# Mutating a nanobody against a putative bacterial endonuclease

The target, a putative endonuclease from bacteria, or possibly one domain of it: MEKYYVYLLVSLMDNSWYIGYTSNLDERIIQHNSGRTITTSKKMPWEILYYEVSFTKQDAIAREKYLKSGMGRRYLKNRLKNQLDF

The starting nanobody, numbered sequentially rather than by an antibody scheme: QVQLQESGGGLVQAGGSLRLSCAASGGNVFDGTVAWFRQAPGKAREFAAGIFDYGDRIDYEDSVKGRFTISRDNAKNTMYLQMNSLKPEDTAVYYCAARPSARGPNGGKFLGKTYWGKGTQVTVSS

The two are predicted to dock like this:
Amino acid sequence: MEKYYVYLLVSLMDNSWYIGYTSNLDERIIQHNSGRTITTSKKMPWEILYYEVSFTKQDAIAREKYLKSGMGRRYLKNRLKNQLDF
Amino acid sequence: QVQLQESGGGLVQAGGSLRLSCAASGGNVFDGTVAWFRQAPGKAREFAAGIFDYGDRIDYEDSVKGRFTISRDNAKNTMYLQMNSLKPEDTAVYYCAARPSARGPNGGKFLGKTYWGKGTQVTVSS
Repeated sequence: MEKYYVYLLVSLMDNSWYIGYTSNLDERIIQHNSGRTITTSKKMPWEILYYEVSFTKQDAIAREKYLKSGMGRRYLKNRLKNQLDF
Repeated sequence: QVQLQESGGGLVQAGGSLRLSCAASGGNVFDGTVAWFRQAPGKAREFAAGIFDYGDRIDYEDSVKGRFTISRDNAKNTMYLQMNSLKPEDTAVYYCAARPSARGPNGGKFLGKTYWGKGTQVTVSS
């Protein structure tokens, strides 16, 4: 069964967030921390704060879009409140 | 009032070794992700070595791999960077950083925050 991960990273550098999706979470975090991803290389290293699993690519893409929105960010802040220092 | 303090920096000749230490006070913060960064003159701060909470991974910037070793001693609330075969290009201010684990003994008290040291100068002369 193919798994698609929608994930949230936090930068150790400045605590900024990055949201993406992938079929291979371990490989993707290595990429983000290798300096080869233009959008994330300046703020590496990154740590995973949260991920969700979808069993269809379409659901993962839709979820990624939602979590990148302002409502999605609010949802994540509430869901992770005990993990985050506001 | 968590504070990180680096020590062990200084002047060393190329080919030499140094061991940096980073001690924490005010809380146990080295149970999660820990890292060393460095900033060379005129350059941005860059990652050098880290122990990552996710996957229990240790990783190094390519230019220091095989020469630098990161480690920690949670009983002493301290982490280390052993630097061998030093080159002039390793000259930089070295910073320790820590992001505590949600699973740690503090019950998540220090979560959500990266703690930084004040830096220690390492100068490698030819």

Every structure and outcome below is a computer prediction, and none is a laboratory measurement.

## Round 1

What happens when the starting binder takes R57V in CDR2, with R99N and T114D in CDR3?

Result: Predicted affinity falls sharply, so the starting sequence remains the working design. Originally, binder Arg57 rests against target Ile30, while binder Arg99 and Thr114 both touch target Leu12 and hydrogen-bond to Asn15. The mutant cannot be placed reliably, so loss of these contacts is only a plausible cause.

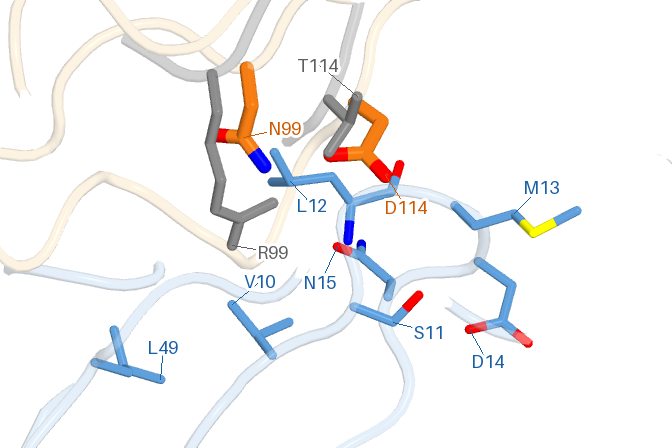
R99N and T114D near target Val10, Leu12 and Asn15, with old side chains gray, new ones orange and target residues blue. In every panel, a dashed line is a polar contact in that particular model; the description keeps to bonds found in a majority of the models.

## Round 2

How does the binder fare with F52Y and R57W in CDR2 and G112K in CDR3?

Result: It is predicted to bind worse and is set aside. Beforehand, binder Phe52 lies against target Pro45, and binder Gly112 makes a backbone hydrogen bond with target Gln83. A lysine side chain might hinder that close approach, but there is no dependable mutant structure to check.

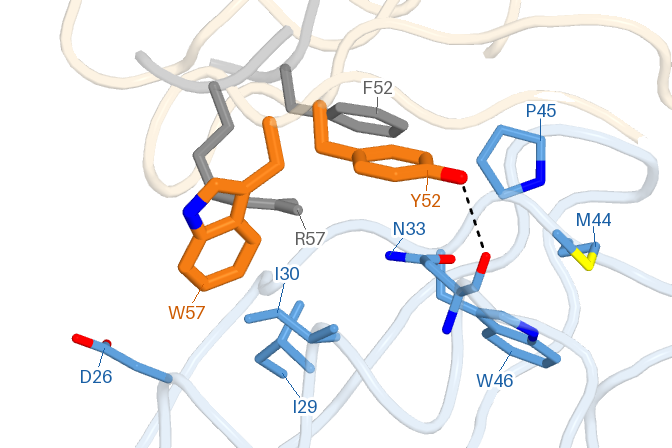
F52Y and R57W beside target Ile30, Asn33 and Pro45.

## Round 3

What follows from T33W in CDR1, combined with R99A and L111H in CDR3?

Result: Predicted binding is about the same, and the working design stays. The binder settles in a different orientation. Its Trp33 gives up threonine's hydrogen bond to target Glu47 and touches target Leu12, Asn33 and Pro45. Binder residue 111 moves from target Gln83 to Ile30, and binder Ala99 has no lasting partner. The new contacts may offset the lost ones.

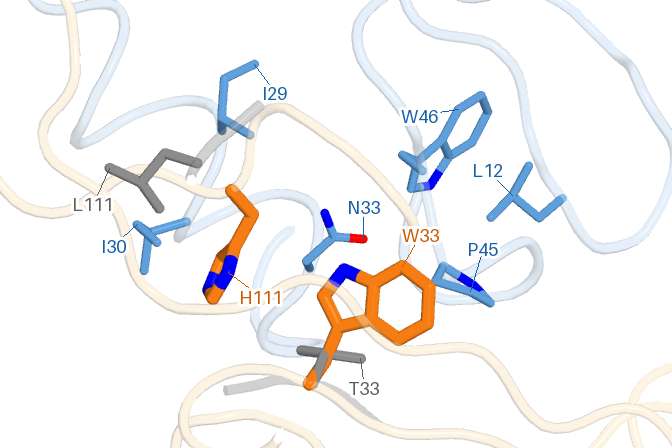
T33W and L111H near target Leu12, Ile30, Asn33 and Pro45, with the old binder laid onto the new pose.

## Round 4

What do Y54W and G55R in CDR2 do alongside L111A in CDR3?

Result: They are predicted to stabilize the complex, and all three enter the working design. Binder Trp54 keeps tyrosine's contacts with target Asp26, Ile29 and Ile48, and its larger ring also reaches Leu25 and Tyr51. Binder Arg55 adds a salt bridge to target Asp26, while binder Ala111 only grazes target Gln83 and Asp85. Wider hydrophobic contact and charge pairing probably help, though their shares cannot be separated here.

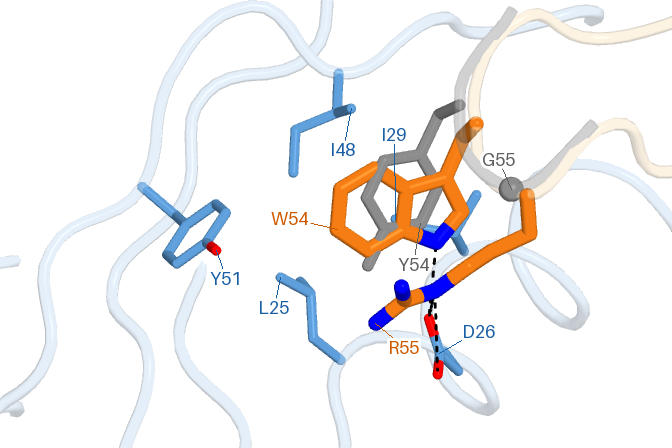
Y54W and G55R among target Leu25, Asp26, Ile29, Ile48 and Tyr51.

## Round 5

What is the effect of R57G in CDR2 with A97L and K113D in CDR3?

Result: By the model, this variant is far less likely to bind, and it is dropped. In the working design, binder Lys113 forms a salt bridge with target Asp85, so an aspartate could turn attraction into repulsion. R57G also removes the side chain that meets target Ile30. Both explanations are tentative, since the mutant's placement is uncertain.

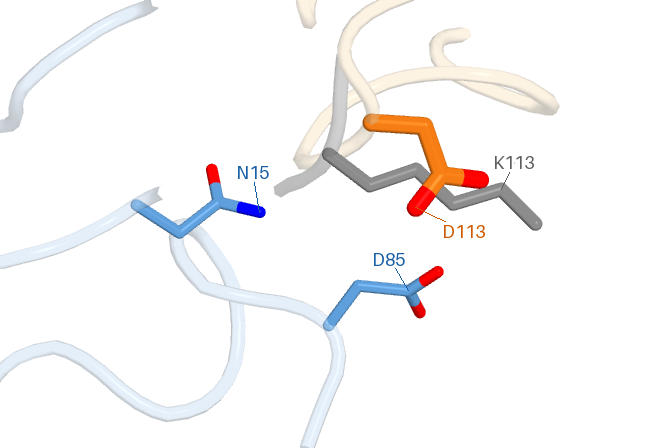
K113D with target Asn15 and Asp85.

## Round 6

What does R99N in CDR3 do on its own?

Result: It is predicted to impair binding severely, so arginine stays. Binder Arg99 spans target Val10, Leu12 and Glu47 and hydrogen-bonds to Asn15. Asparagine retains only Leu12, and the binder shifts. A short polar side chain seems unable to cover this partly hydrophobic patch, which may also bear on round 1.

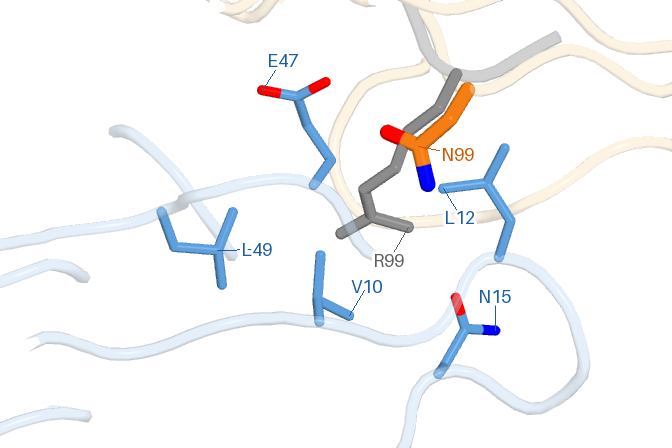
R99N facing target Val10, Leu12, Asn15 and Glu47.

## Round 7

How does the complex respond to W54R in CDR2 plus A111F and G112P in CDR3?

Result: The mutations are predicted to destabilize it greatly and are discarded. Of tryptophan's target partners, binder Arg54 keeps only Ile48. Binder Pro112 touches target Gln83 and Leu84 but loses glycine's backbone hydrogen bonds to Gln83 and Asp85, consistent with proline lacking an amide hydrogen. Binder Phe111 meets target Phe86, apparently too little to compensate.

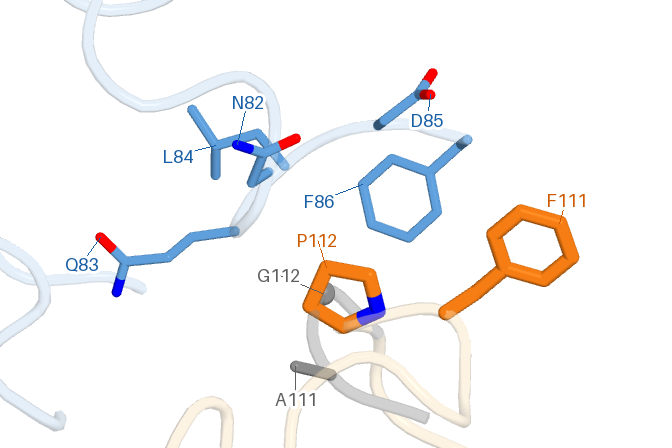
G112P and A111F along target Gln83, Leu84, Asp85 and Phe86.

## Round 8

What comes of R57F in CDR2 with A97R and R99L in CDR3?

Result: Predicted affinity falls, leaving the working design unchanged. Binder Phe57 adds contact with target Asp26, and binder Arg97 hydrogen-bonds to target Leu12 and Asn15. However, binder Leu99 loses target Val10 and Asn15, and binder Thr114 lets go of target Leu12. These losses appear to outweigh the gains.

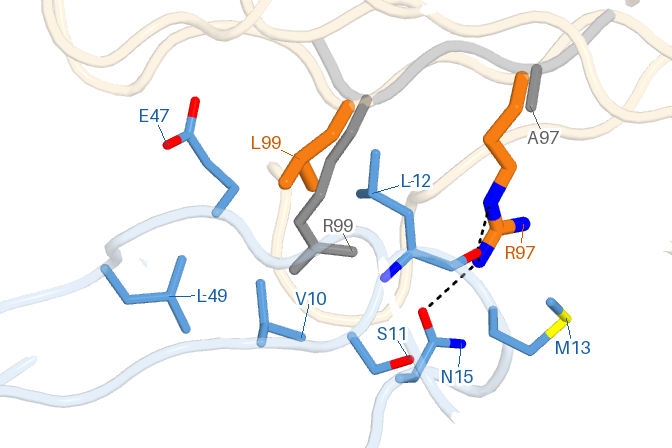
R99L and A97R near target Val10, Leu12, Asn15 and Glu47.

## Round 9

Where do W54V and R57W in CDR2, with G112L in CDR3, leave the binder?

Result: It is predicted to bind far worse, and the mutations are not kept. No trustworthy arrangement emerges for this complex. Valine is probably too small to span target Leu25, Ile29, Ile48 and Tyr51 as binder Trp54 does, and binder Leu112 may disturb the backbone pairing made by glycine.

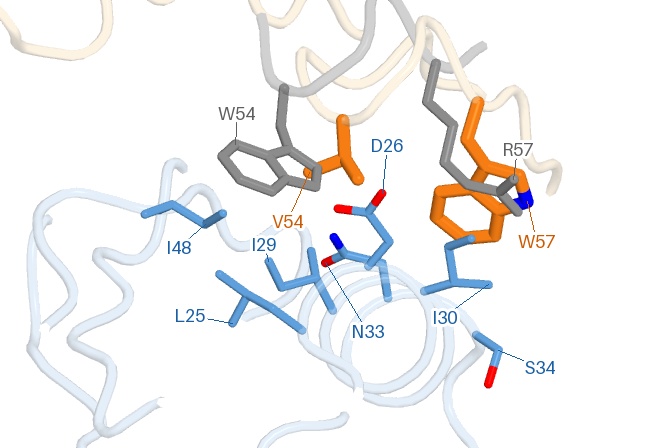
W54V and R57W beside target Leu25, Ile29, Ile30 and Ile48.

## Round 10

What happens with D53H in CDR2 and R99Y and S101N in CDR3?

Result: Predicted affinity rises, and this becomes the working design. D53H removes a negative charge near target Glu47, and binder His53 and Trp54 now make backbone hydrogen bonds to that residue. Binder Tyr99 gives up arginine's bond to target Asn15 but covers target Val10, Leu12 and Leu49. Binder Asn101 has no stable contact. Relieved repulsion and a ring on a hydrophobic patch are both reasonable explanations, though neither is tested alone.

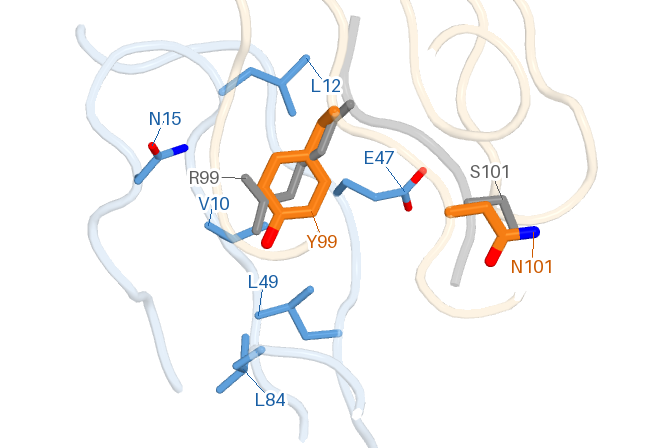
R99Y and S101N with target Val10, Leu12, Glu47 and Leu49.

## Round 11

How do R55K in CDR2 and Y99F and G108F in CDR3 affect the complex?

Result: They are predicted to destabilize it strongly and are left behind. Binder Lys55 preserves the salt bridge to target Asp26, but the binder shifts and its Trp54 loses the hydrogen bond there. Binder Phe99 holds only target Leu12, and binder Phe108 merely brushes target Leu49 and Gln83. Either conservative swap, or the bulk replacing glycine, could be responsible.

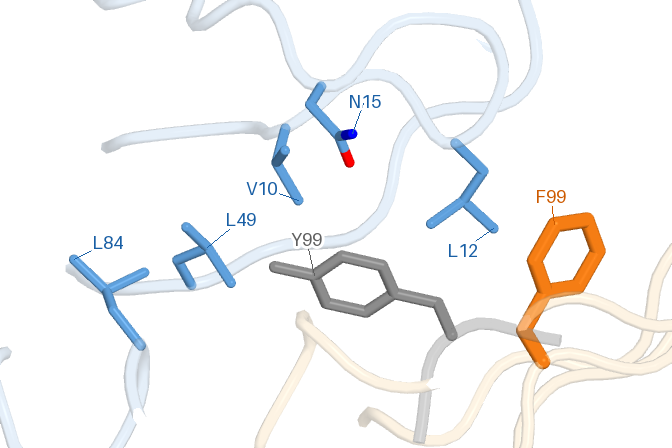
Y99F near target Val10, Leu12 and Leu49.

## Round 12

What does R55S in CDR2 do by itself?

Result: The design is less likely to bind, by the model, so binder Arg55 is retained. Serine hydrogen-bonds to target Glu47 but cannot form the salt bridge to target Asp26, and binder Trp54 slips off target Leu25. The long, charged arginine may both pair with the aspartate and help position the loop.

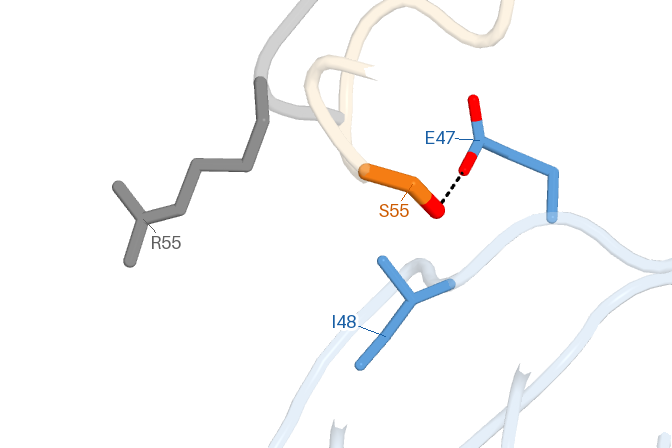
R55S beside target Glu47 and Ile48, with the old binder laid onto the new pose.

## Round 13

What is the effect of the single mutation D31S in CDR1?

Result: It is predicted to improve binding and joins the working design. Neither aspartate nor serine at binder position 31 makes a lasting contact with the target, so the contacts do not explain the gain.

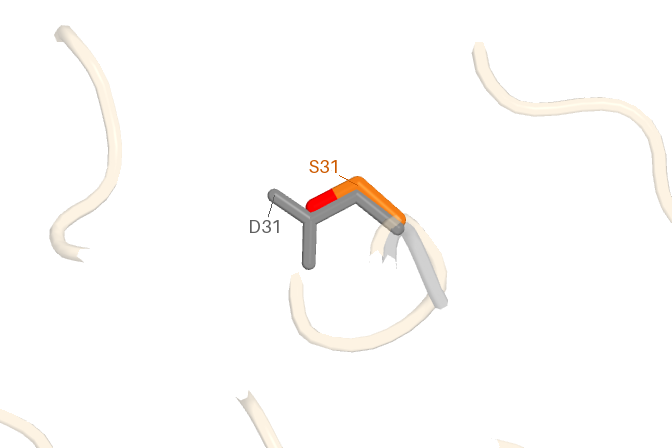
D31S, with no target residue close enough to be drawn.

## Round 14

How does the binder fare with T33I in CDR1, R55K in CDR2 and R103L in CDR3?

Result: Predicted affinity drops steeply, and the working design stands. Binder Ile33 still touches target Leu12 and Glu47 but lacks the hydroxyl that hydrogen-bonds to Glu47. Binder Lys55 keeps the salt bridge to target Asp26 without arginine's close packing, and binder residue 103 is marginal either way. The mutations at 33 and 55 are therefore the likelier causes.

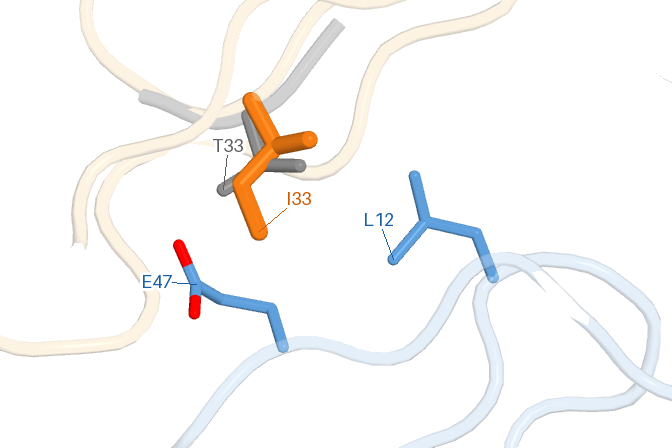
T33I against target Leu12 and Glu47.

## Round 15

What follows from N101H, R103T and F110I, all in CDR3?

Result: Predicted affinity holds about level, and the mutations are not adopted. Binder Ile110 loses phenylalanine's packing and backbone hydrogen bond with target Phe86, while binder His101 and Phe52 gain contact with target Glu47. Binder Thr103 has no regular partner. Either these changes balance or the Phe86 contact contributes little.

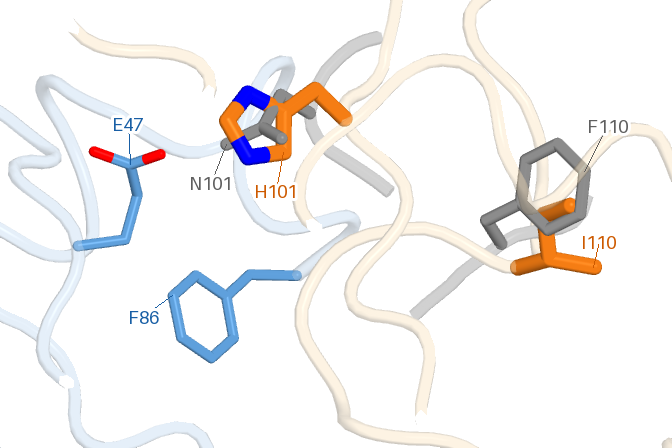
F110I and N101H with target Glu47 and Phe86.

## Round 16

What comes of T33I in CDR1, D59A in CDR2 and N101Y in CDR3?

Result: This variant is predicted to bind much worse and is rejected. Binder Ile33 again lacks the hydrogen bond to target Glu47, and binder Tyr99 loses target Leu49. Binder positions 59 and 101 make glancing contacts at most. Together with round 14, this suggests that threonine's hydroxyl matters, although T33I is never tested alone.

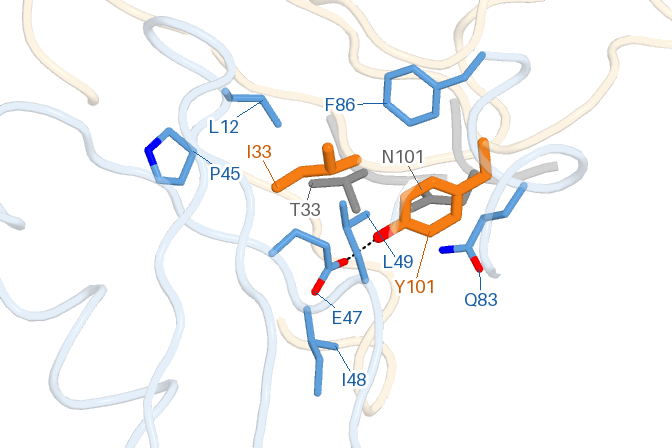
T33I and N101Y near target Leu12, Glu47, Leu49 and Gln83.

## Round 17

What do F52L in CDR2 and R103L and F110S in CDR3 do together?

Result: The binder is about as likely to bind as before, by the model, so the working design is kept. Binder Leu52 only skims target Asn33 and Pro45, where phenylalanine sits closely, but binder Ala35 now meets that proline and may compensate. Binder Ser110 loses target Phe86, which again looks dispensable, and binder Leu103 has no persistent contact.

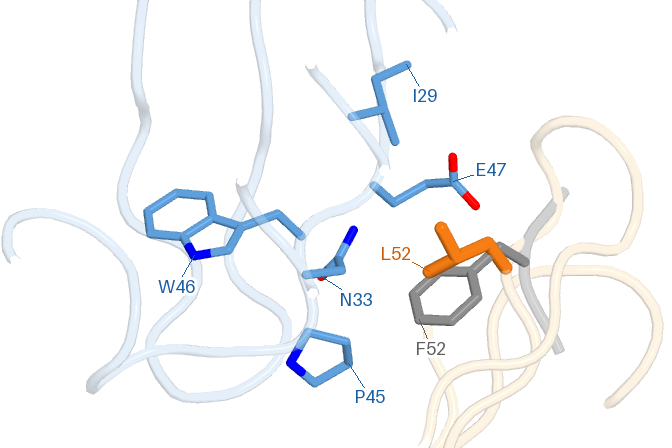
F52L among target Ile29, Asn33, Pro45 and Glu47.

## Round 18

How does the complex respond to W54Y in CDR2 with N101S and A111L in CDR3?

Result: These returns to the starting residues are predicted to impair binding and are not carried forward. Binder Tyr54 keeps most of tryptophan's contacts, including the hydrogen bonds, but no longer reaches target Tyr51. Binder Leu111 regains target Gln83, while binder Ser101 loses a faint touch on target Phe86. The smaller ring is a plausible cause, in agreement with round 4.

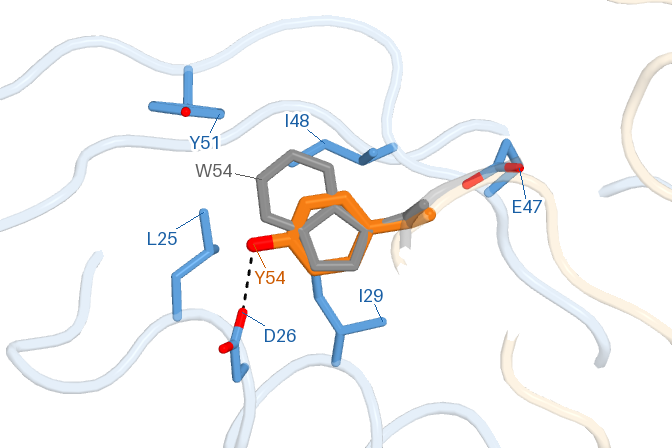
W54Y among target Leu25, Asp26, Ile29, Ile48 and Tyr51.

## What this target wants from a binder

The best design overall is the working design from round 13. It carries D31S, D53H, Y54W, G55R, R99Y, S101N and L111A, and is predicted to bind far better than the start, with a confidently modelled interface.

Its sequence: QVQLQESGGGLVQAGGSLRLSCAASGGNVFSGTVAWFRQAPGKAREFAAGIFHWRDRIDYEDSVKGRFTISRDNAKNTMYLQMNSLKPEDTAVYYCAAYPNARGPNGGKFAGKTYWGKGTQVTVSS

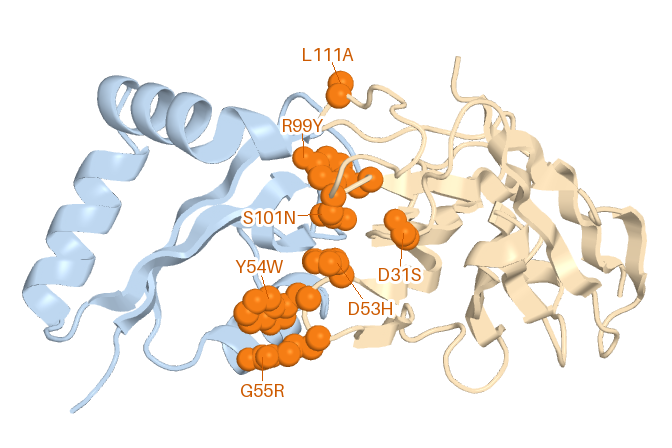
The whole final complex, with the target pale blue, the binder pale orange and side chains that differ from the start as orange spheres.

In the binder's CDR2, the predictions favor a large aromatic at 54, preferably tryptophan, against target Leu25, Ile29, Ile48 and Tyr51, with arginine at 55 to pair with target Asp26. Near target Glu47, they lean toward a hydrogen-bonding threonine at binder position 33 and no negative charge at 53. Serine is favored over aspartate at binder position 31, for no evident structural reason.

In CDR3, they favor a side chain at 99 that spans target Val10 and Leu12, with tyrosine also reaching Leu49. Binder Thr114 hydrogen-bonds to target Leu12 and Asn15, and binder Gly112 pairs with the backbone of target Leu84. The framework aromatics Phe37, Phe47 and Trp116 together cover target Met13, Met44 and Pro45, though no round tests them. Binder positions 103 and 110 appear tolerant.

The predictions argue most directly against asparagine at binder position 99 and serine at 55. From combined mutations only, they also discourage valine or arginine at 54, lysine at 55, isoleucine at 33, aspartate at 113, and replacing Arg57 or Gly112.